The target is the nucleoid-associated protein CMG64_01665 from a Marinimicrobia bacterium.

Target sequence: MFSKGMGGMMKKAQQMQKEMARIQKEIEDLELEGQSGGGMVKVLVNGKKNILSIDIDPEVMSEDKEMLEDLVLSAVNQALDNVDKTSKEKMGPLASGLNIPGLF

Starting binder sequence: SLPDEFAAFLRQALRMLLAGLEADGGPNGPLDEKDPEFFRNLVDIRAQFDRAMKTVDGSAKPIEDKEIDELIAKIKAILEQRAKNA

The predicted pose of the binder on its target:
């Protein structure tokens, strides 16, 4: 009687460990873009939140220093926010795996 | 939220383990290797979950749940006593 419920819970815990490892690798492999200035500054980041590239349209280089700095900052923060949003979406399916019908 | 749902799962798994240990003699019951193994898996998955949430949100904090901590302490004490008796 005890082992019947515990066996299902153990399998669910092991499945959870496997799913979390898979999701973590998917997150680490993400590459997502942020933009500012209507696309004149584009920043690419990965799921570890390393910045991979910054692409600045030459046309924006004629702006003053503070405008350029603000555009880069905005694009970086958007890229990081996109990683956070996508990572959170990838974690959502774990909630489904926590539902163990008939055990509780 | 996902942290709340995971905490609920973990809490219930720990409650089941503790109830089973207490029904089987508590500290004076037999040592079955499945029980320490399952307990260790639950502790490991908690640590893994906290790490995964930190990856997703660098400001994420470890799960803080007084009942989970109390359940872990009770189960650990029972299993340690059973190991000494074995």
């Amino acid at each position: 009687m005890f082992s019947k419920g515990m066996g299902g819970m153990m399998k669910k815990a092991q499945q959870m460990q496997k799913e979390m490892a898979r999701i973590q690798k998917e997150i680490e492999d993400l590459e997502l873009e942020g933009q500012s200035g209507g696309g004149m500054v584009k920043v690419l980041v990965n799921g570890k939140k390393n910045i991979l590239s910054i692409d600045i349209d030459p046309e924006v280089m004629s702006e003053d220093k503070e405008m350029l700095e603000d555009l880069v900052l905005s694009a970086v923060n958007q890229a990081l926010d996109n990683v956070d949003k996508t990572s959170k979406e990838k974690m959502g399916p774990l909630a489904s795996g926590l539902n163990i019908p008939g055990l509780f | 939220s996902l942290p709340d749902e995971f905490a609920a799962f973990l809490r219930q798994a720990l409650r089941m383990l503790l109830a089973g240990l207490e029904a089987d003699g508590g500290p004076n019951g037999p040592l079955d290797e499945k029980d320490p193994e399952f307990f260790r898996n639950l502790v490991d998955i908690r640590a893994q979950f906290d790490r995964a949430m930190k990856t997703v949100d660098g400001s994420a904090k470890p799960i803080e749940d007084k009942e989970i901590d109390e359940l872990i302490a009770k189960i650990k004490a029972i299993l340690e006593q059973r190991a000494k008796n074995a």

None of these binders has been made or assayed; all structures and effects on binding are predictions.

## Trial 1: A13Y

The starting binder is the first reference, the design a variant must beat. In its first helix, A13 rests against target M9, and A13Y replaces this methyl group with a phenolic side chain. The replacement is expected to hurt and is not kept. The variant cannot be placed reliably on the target, so its contacts are unknown. Tyrosine may be too large for the space beside target M9.

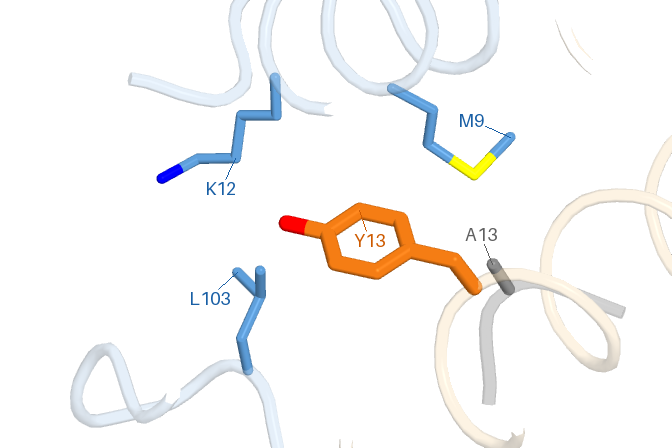
Binder replacement A13Y with target M9, K12 and L103, showing the old side chain in gray, the new one in orange and target residues in blue. These views use one predicted model apiece and draw its polar contacts as dashes; the text follows the consensus of the predictions, so the two can differ.

## Trial 2: G58Q

Binder G58 lies in a loop and has no lasting contact with the target. With glutamine there, the modelled interface is essentially unchanged, and the reference stays. Q58 finds no steady partner either, which suggests that this position contributes little to the binding surface.

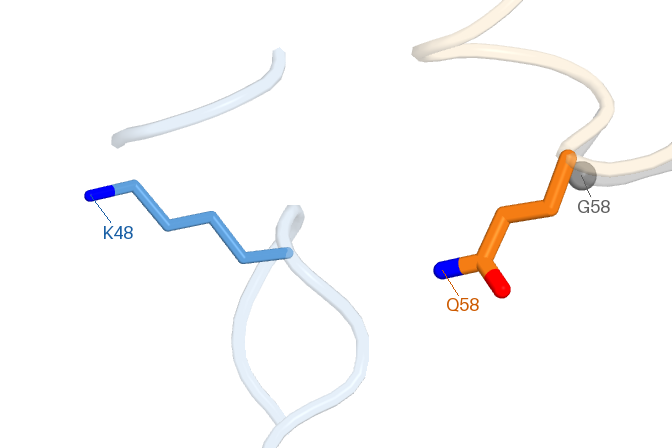
Binder replacement G58Q, shown with target K48.

## Trial 3: A13W

A13W returns to the first-helix alanine that touches target M9, this time with an indole ring. The modelled interface deteriorates, so alanine remains. No dependable bound arrangement emerges for the variant. Taken with A13Y, the result suggests that this site has too little room for a large aromatic side chain.

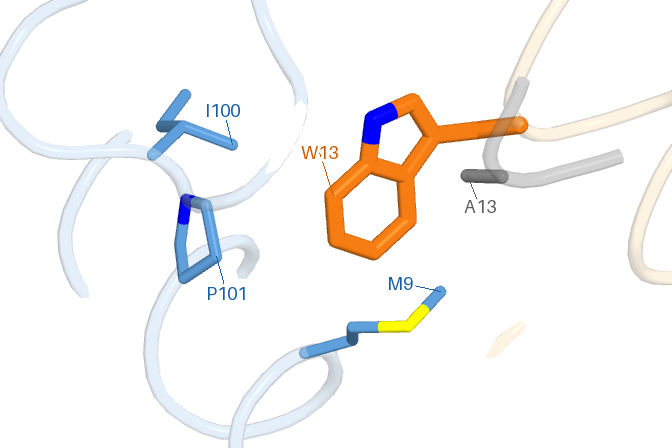
Binder replacement A13W alongside target M9, I100 and P101.

## Trial 4: D35M

Early in the binder's second helix, D35 only grazes target F2. D35M exchanges its short, charged side chain for a longer, flexible, nonpolar one. This is expected to help, and the variant becomes the reference.

M35 lies against target F2 and M6. Elsewhere, binder F6 and F9 pick up target M16, while binder L2, F9 and V56 lose touch with target L94, I100 and M91, respectively. The likely advantage is reach, since a longer side chain can meet the target's N-terminal segment more fully. Aspartate is also a comparatively poor helix former.

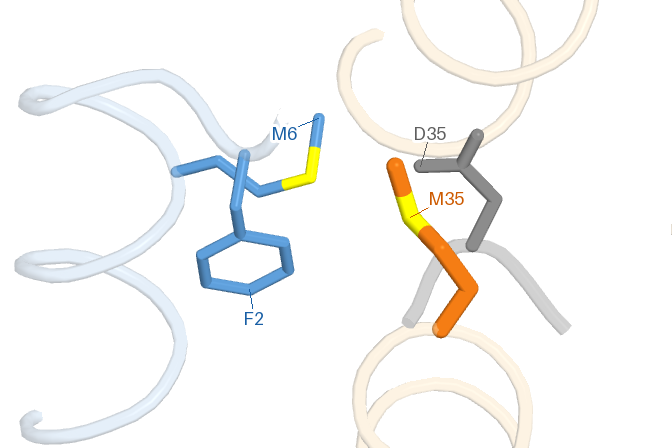
Binder replacement D35M with target F2 and M6.

## Trial 5: F38I

The ring of binder F38, in the second helix, sits among target M6, M9 and M10. F38I keeps the position hydrophobic but makes it smaller and branched. The modelled interface deteriorates sharply, and the replacement is dropped. The variant has no trustworthy position on the target. Methionines fit well around aromatic rings, and isoleucine probably cannot supply the same broad surface.

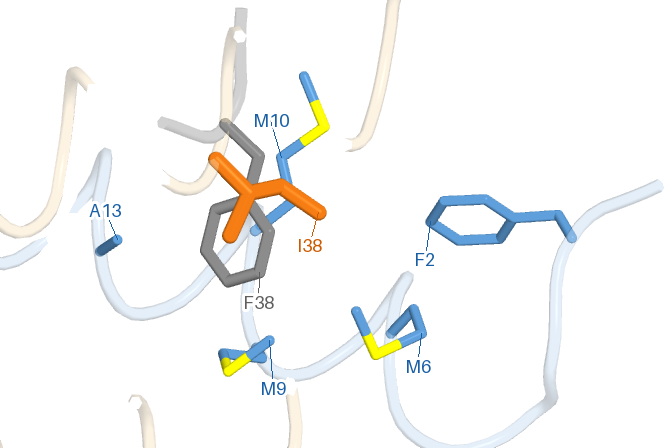
Binder replacement F38I with target F2, M6, M9, M10 and A13.

## Trial 6: Q12L

In the reference, Q12 of the binder's first helix leans on target M9. Replacing it with leucine is expected to make little difference, so glutamine stays. L12 meets the same methionine, and binder F9 regains target I100. The nonpolar stem of glutamine may already provide what this contact needs.

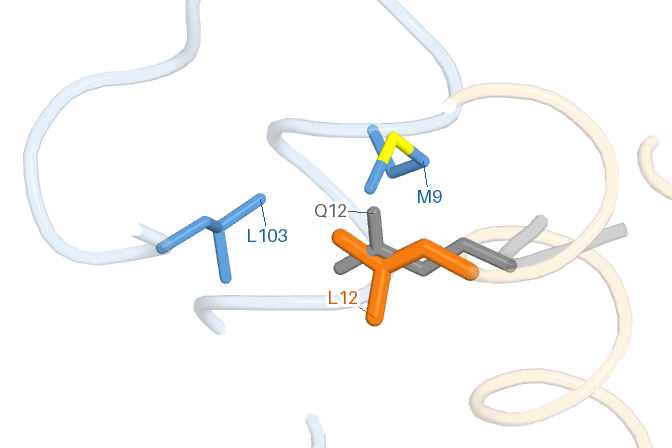
Binder replacement Q12L beside target M9 and L103.

## Trial 7: M16V

Binder M16, further along the first helix, spans target G5, M6 and M9. M16V shortens it and adds a branch near the backbone. The modelled interface holds about level, and the reference is retained.

V16 keeps target M6 and M9 but no longer reaches G5. Binder L2 regains target L94, whereas binder F6 and F9 lose target M16, and F9 also loses target A13. A smaller hydrophobic residue seems sufficient while it still meets the target's M6 and M9.

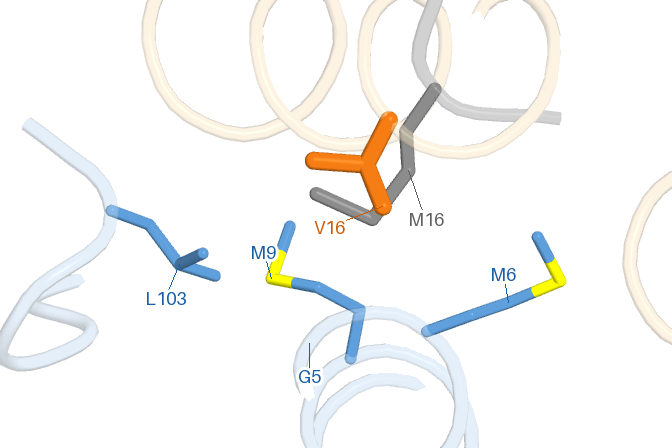
Binder replacement M16V with target G5, M6, M9 and L103.

## Trial 8: E5A

Near the start of the first helix, binder E5 makes only glancing contact with target A95. Trimming it to alanine is expected neither to help nor to hurt, and the change is not carried forward. A5 just brushes target L98. Binder L2 gains target L94, while binder F6 and F9 lose target M16 and binder E37 loses target M10. The charge at position 5 appears dispensable.

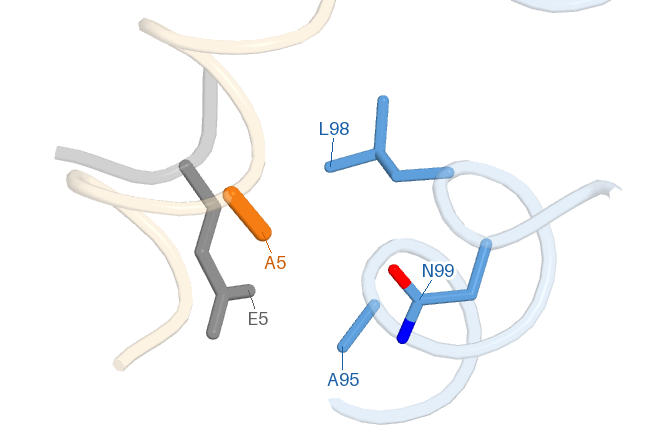
Binder replacement E5A with target A95, L98 and N99.

## Trial 9: E5D

E5D shortens the same binder glutamate, in light contact with target A95, while preserving its charge. The modelled interface is about as good as before, leaving the reference in place. D5 skims target L98, and binder F9 and V56 recover target I100 and M91, respectively. With alanine and aspartate both tolerated, this looks like a permissive position at the rim of the interface.

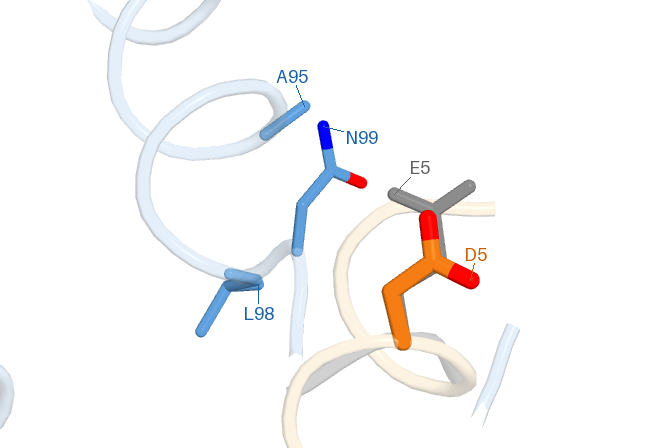
Binder replacement E5D with target A95, L98 and N99.

## Trial 10: N41F

Binder N41, in the second helix, lightly touches target Q14 and Q17. N41F puts an aromatic ring in place of its small amide. This is expected to hurt considerably and is set aside. The prediction yields no reliable complex from which to read contacts. One plausible cause is that the ring crowds the facing target helix and keeps neighboring binder residues from seating.

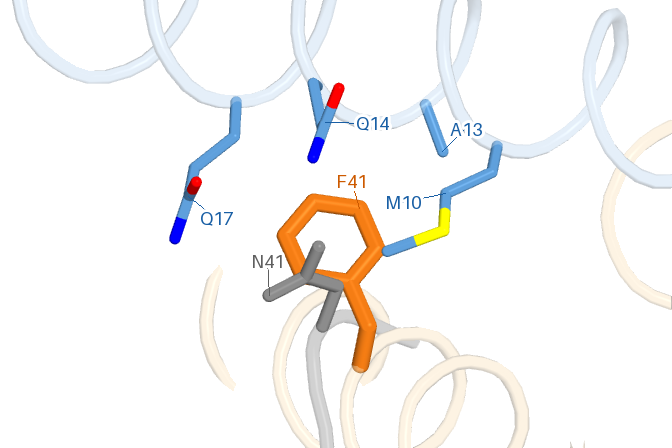
Binder replacement N41F with target M10, A13, Q14 and Q17.

## Trial 11: F49P

F49P places proline within the binder's second helix, where F49 presses against target M20. The modelled interface deteriorates severely, and phenylalanine is retained. How the variant would sit on the target is uncertain. Proline lacks the backbone hydrogen-bond donor a helix needs and probably distorts this one. The aromatic ring disappears too, and the trial cannot separate those effects.

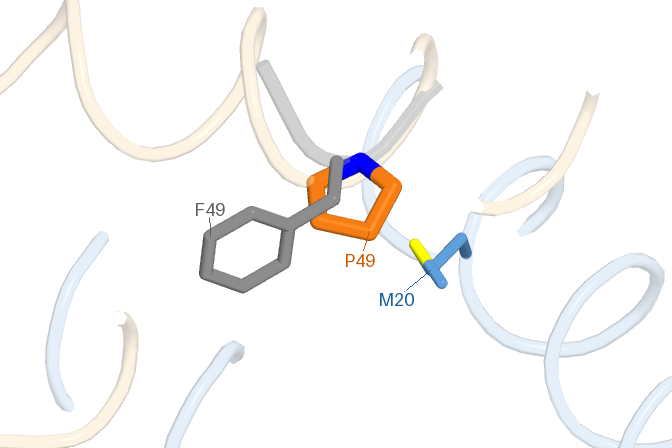
Binder replacement F49P, with the variant laid onto the reference's pose and target M20 drawn.

## Trial 12: K34I

Binder K34, early in the second helix, lies against the ring of target F2. K34I trades this long, charged side chain for a compact hydrophobic one. The replacement is expected to hurt badly, so lysine stays. With no credible placement of the variant, contacts cannot explain the loss. Lysine's flexible stem and positive charge may suit the aromatic partner, or branching near the backbone may disturb this end of the helix.

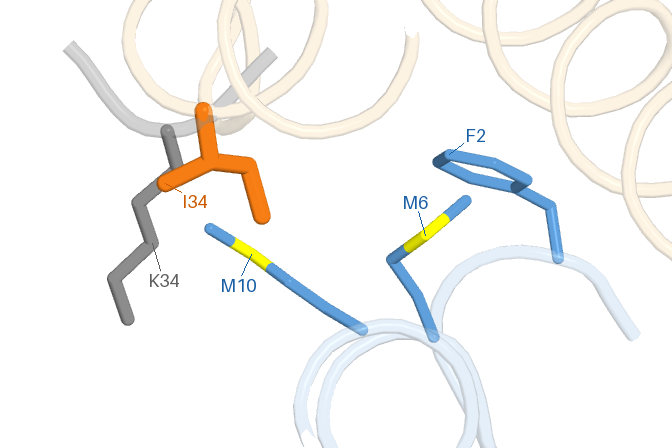
Binder replacement K34I with target F2, M6 and M10.

## Trial 13: A52L

Toward the far end of the second helix, binder A52 touches only target M91. A52L adds hydrophobic bulk there. The modelled interface improves greatly, and D35M/A52L becomes the reference.

L52 keeps target M91 and extends to target M20, I23 and Q24. Contacts also form between binder E5 and target L98, binder T55 and target Q24, and binder V56 and target M91. Leucine probably fills a hollow that alanine leaves open between two helical stretches of the target, burying nonpolar surface and settling this end of the binder.

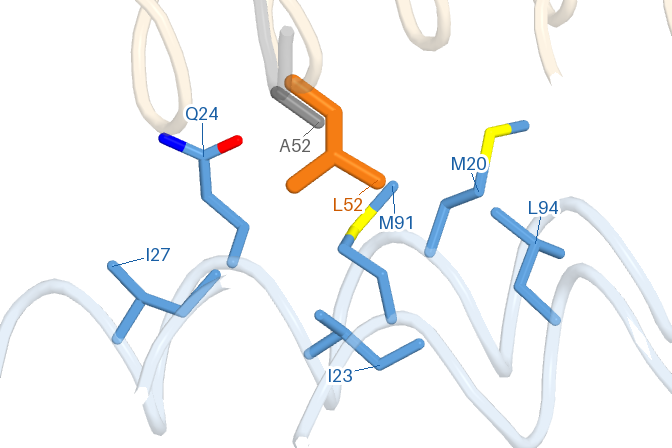
Binder replacement A52L with target M20, I23, Q24, I27, M91 and L94.

## Trial 14: N41V

In the current reference, binder N41 has just a marginal contact with target Q14. N41V makes this second-helix position nonpolar with little change in size. It is expected to help, making D35M/N41V/A52L the reference.

V41 nestles against target A13 and Q14. Binder D44 gains a hydrogen bond to target Q17, while binder Q48 loses its bond to that residue's backbone. The contrast with N41F suggests a shallow site that suits a small hydrophobic group, although the two replacements are made in different references.

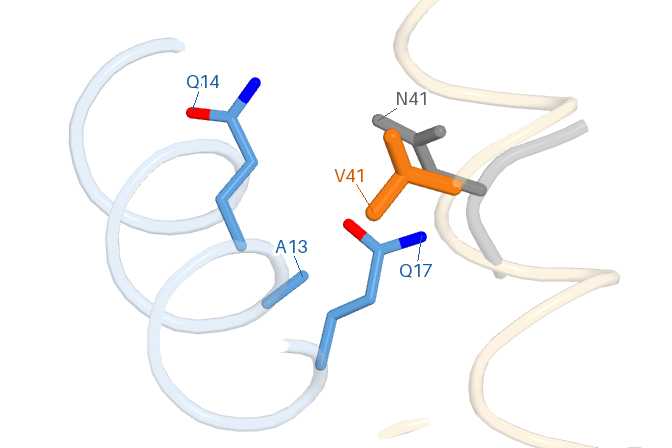
Binder replacement N41V with target A13, Q14 and Q17.

## Trial 15: F6Y

Binder F6, in the first helix, contacts target M16 and L98. F6Y adds a hydroxyl at the tip of its ring. The modelled interface deteriorates, and the reference stands. Y6 keeps those partners and also reaches target M20, but binder F49 loses target L94. The cost may come from placing a polar group among hydrophobic side chains, or from disturbing the packing nearby. An added contact does not necessarily mean a better fit.

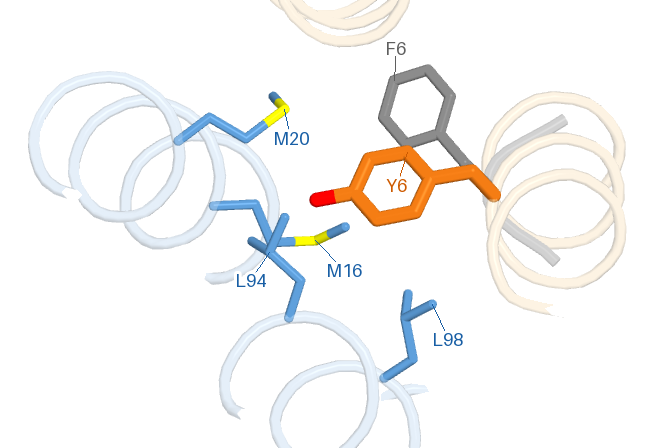
Binder replacement F6Y with target M16, M20, L94 and L98.

## Trial 16: M16L

M16L puts leucine at the first-helix position where the binder's methionine meets target G5, M6 and M9. No appreciable effect is expected, and methionine is kept. Like valine, L16 holds target M6 and M9 and gives up G5. This supports the inference that the site accepts several aliphatic shapes and that reaching target G5 matters little.

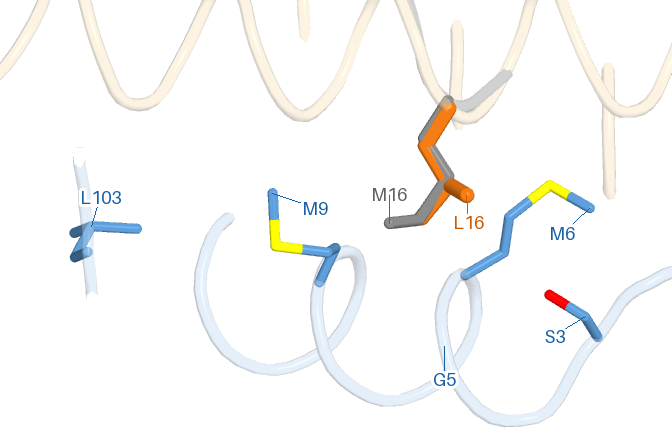
Binder replacement M16L with target S3, G5, M6, M9 and L103.

## Trial 17: M35E

Binder M35, in the second helix, now rests on target M1 and M6. M35E introduces a negative charge on a side chain of similar length. The modelled interface neither improves nor deteriorates noticeably, so M35 remains.

E35 lies against target F2 instead, and binder A13 loses target M9. Since glutamate can stand in for methionine here, the earlier benefit of D35M probably owes more to length or helix preference than to removing the charge.

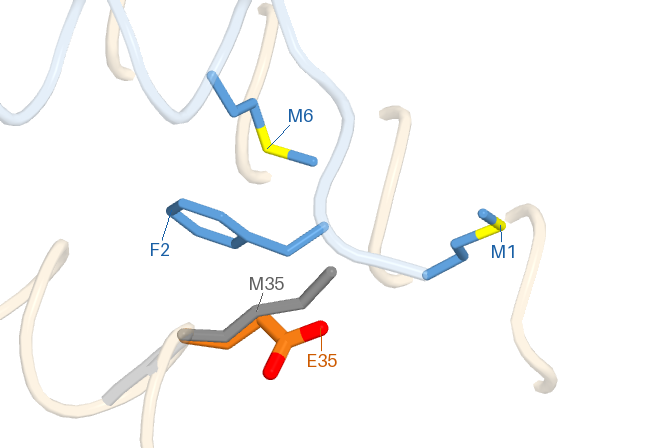
Binder replacement M35E with target M1, F2 and M6.

## The resulting design

The best design in the series carries D35M/N41V/A52L. Its modelled interface is much better than that of the starting binder and is predicted with confidence.

Final binder sequence: SLPDEFAAFLRQALRMLLAGLEADGGPNGPLDEKMPEFFRVLVDIRAQFDRLMKTVDGSAKPIEDKEIDELIAKIKAILEQRAKNA

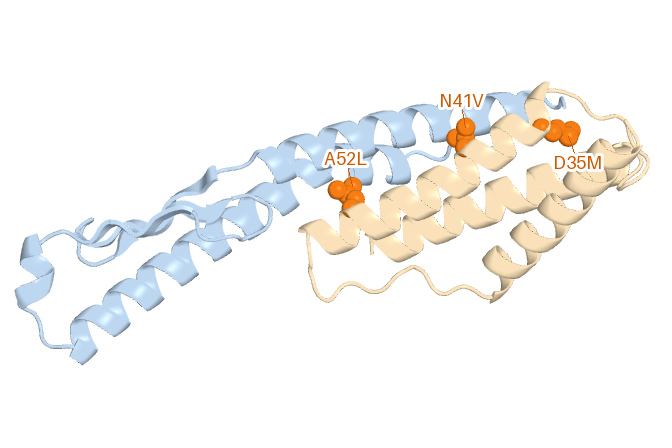
The whole final complex, with the target in pale blue, the binder in pale orange and the side chains of D35M/N41V/A52L as orange spheres.

## What this target wants from a binder

The predictions favor a largely hydrophobic face, built from two binder helices, against the target's methionine-rich surface. On the second helix, they favor an aromatic ring at position 38 among target M6, M9 and M10, and a small nonpolar residue at 41 against target A13 and Q14. Leucine at 52, linking target M20, I23 and Q24 to M91, gives the largest predicted gain. Near the target's N-terminus, binder position 34 does much better with lysine than isoleucine, and 35 appears to need length, with methionine or glutamate serving about equally.

On the first helix, phenylalanine is preferred to tyrosine at position 6, and alanine to large aromatics at 13. Position 16 accepts methionine, valine or leucine. Binder positions 5, 12 and 58 tolerate the replacements tried but gain nothing from them.

Binder F9, I45 and F49 also lie in the modelled hydrophobic interface, and binder D44 and T55 form hydrogen bonds with target Q17 and Q24, respectively. These are reasonable to preserve, though no trial isolates the contribution of their side chains.

The predictions argue against large rings at binder positions 13 and 41, isoleucine at 34 or 38, a ring hydroxyl at 6 and proline at 49. They favor added hydrophobic bulk where the target seems to have room for it, as at 52, and compact side chains where the helices appear to sit close already.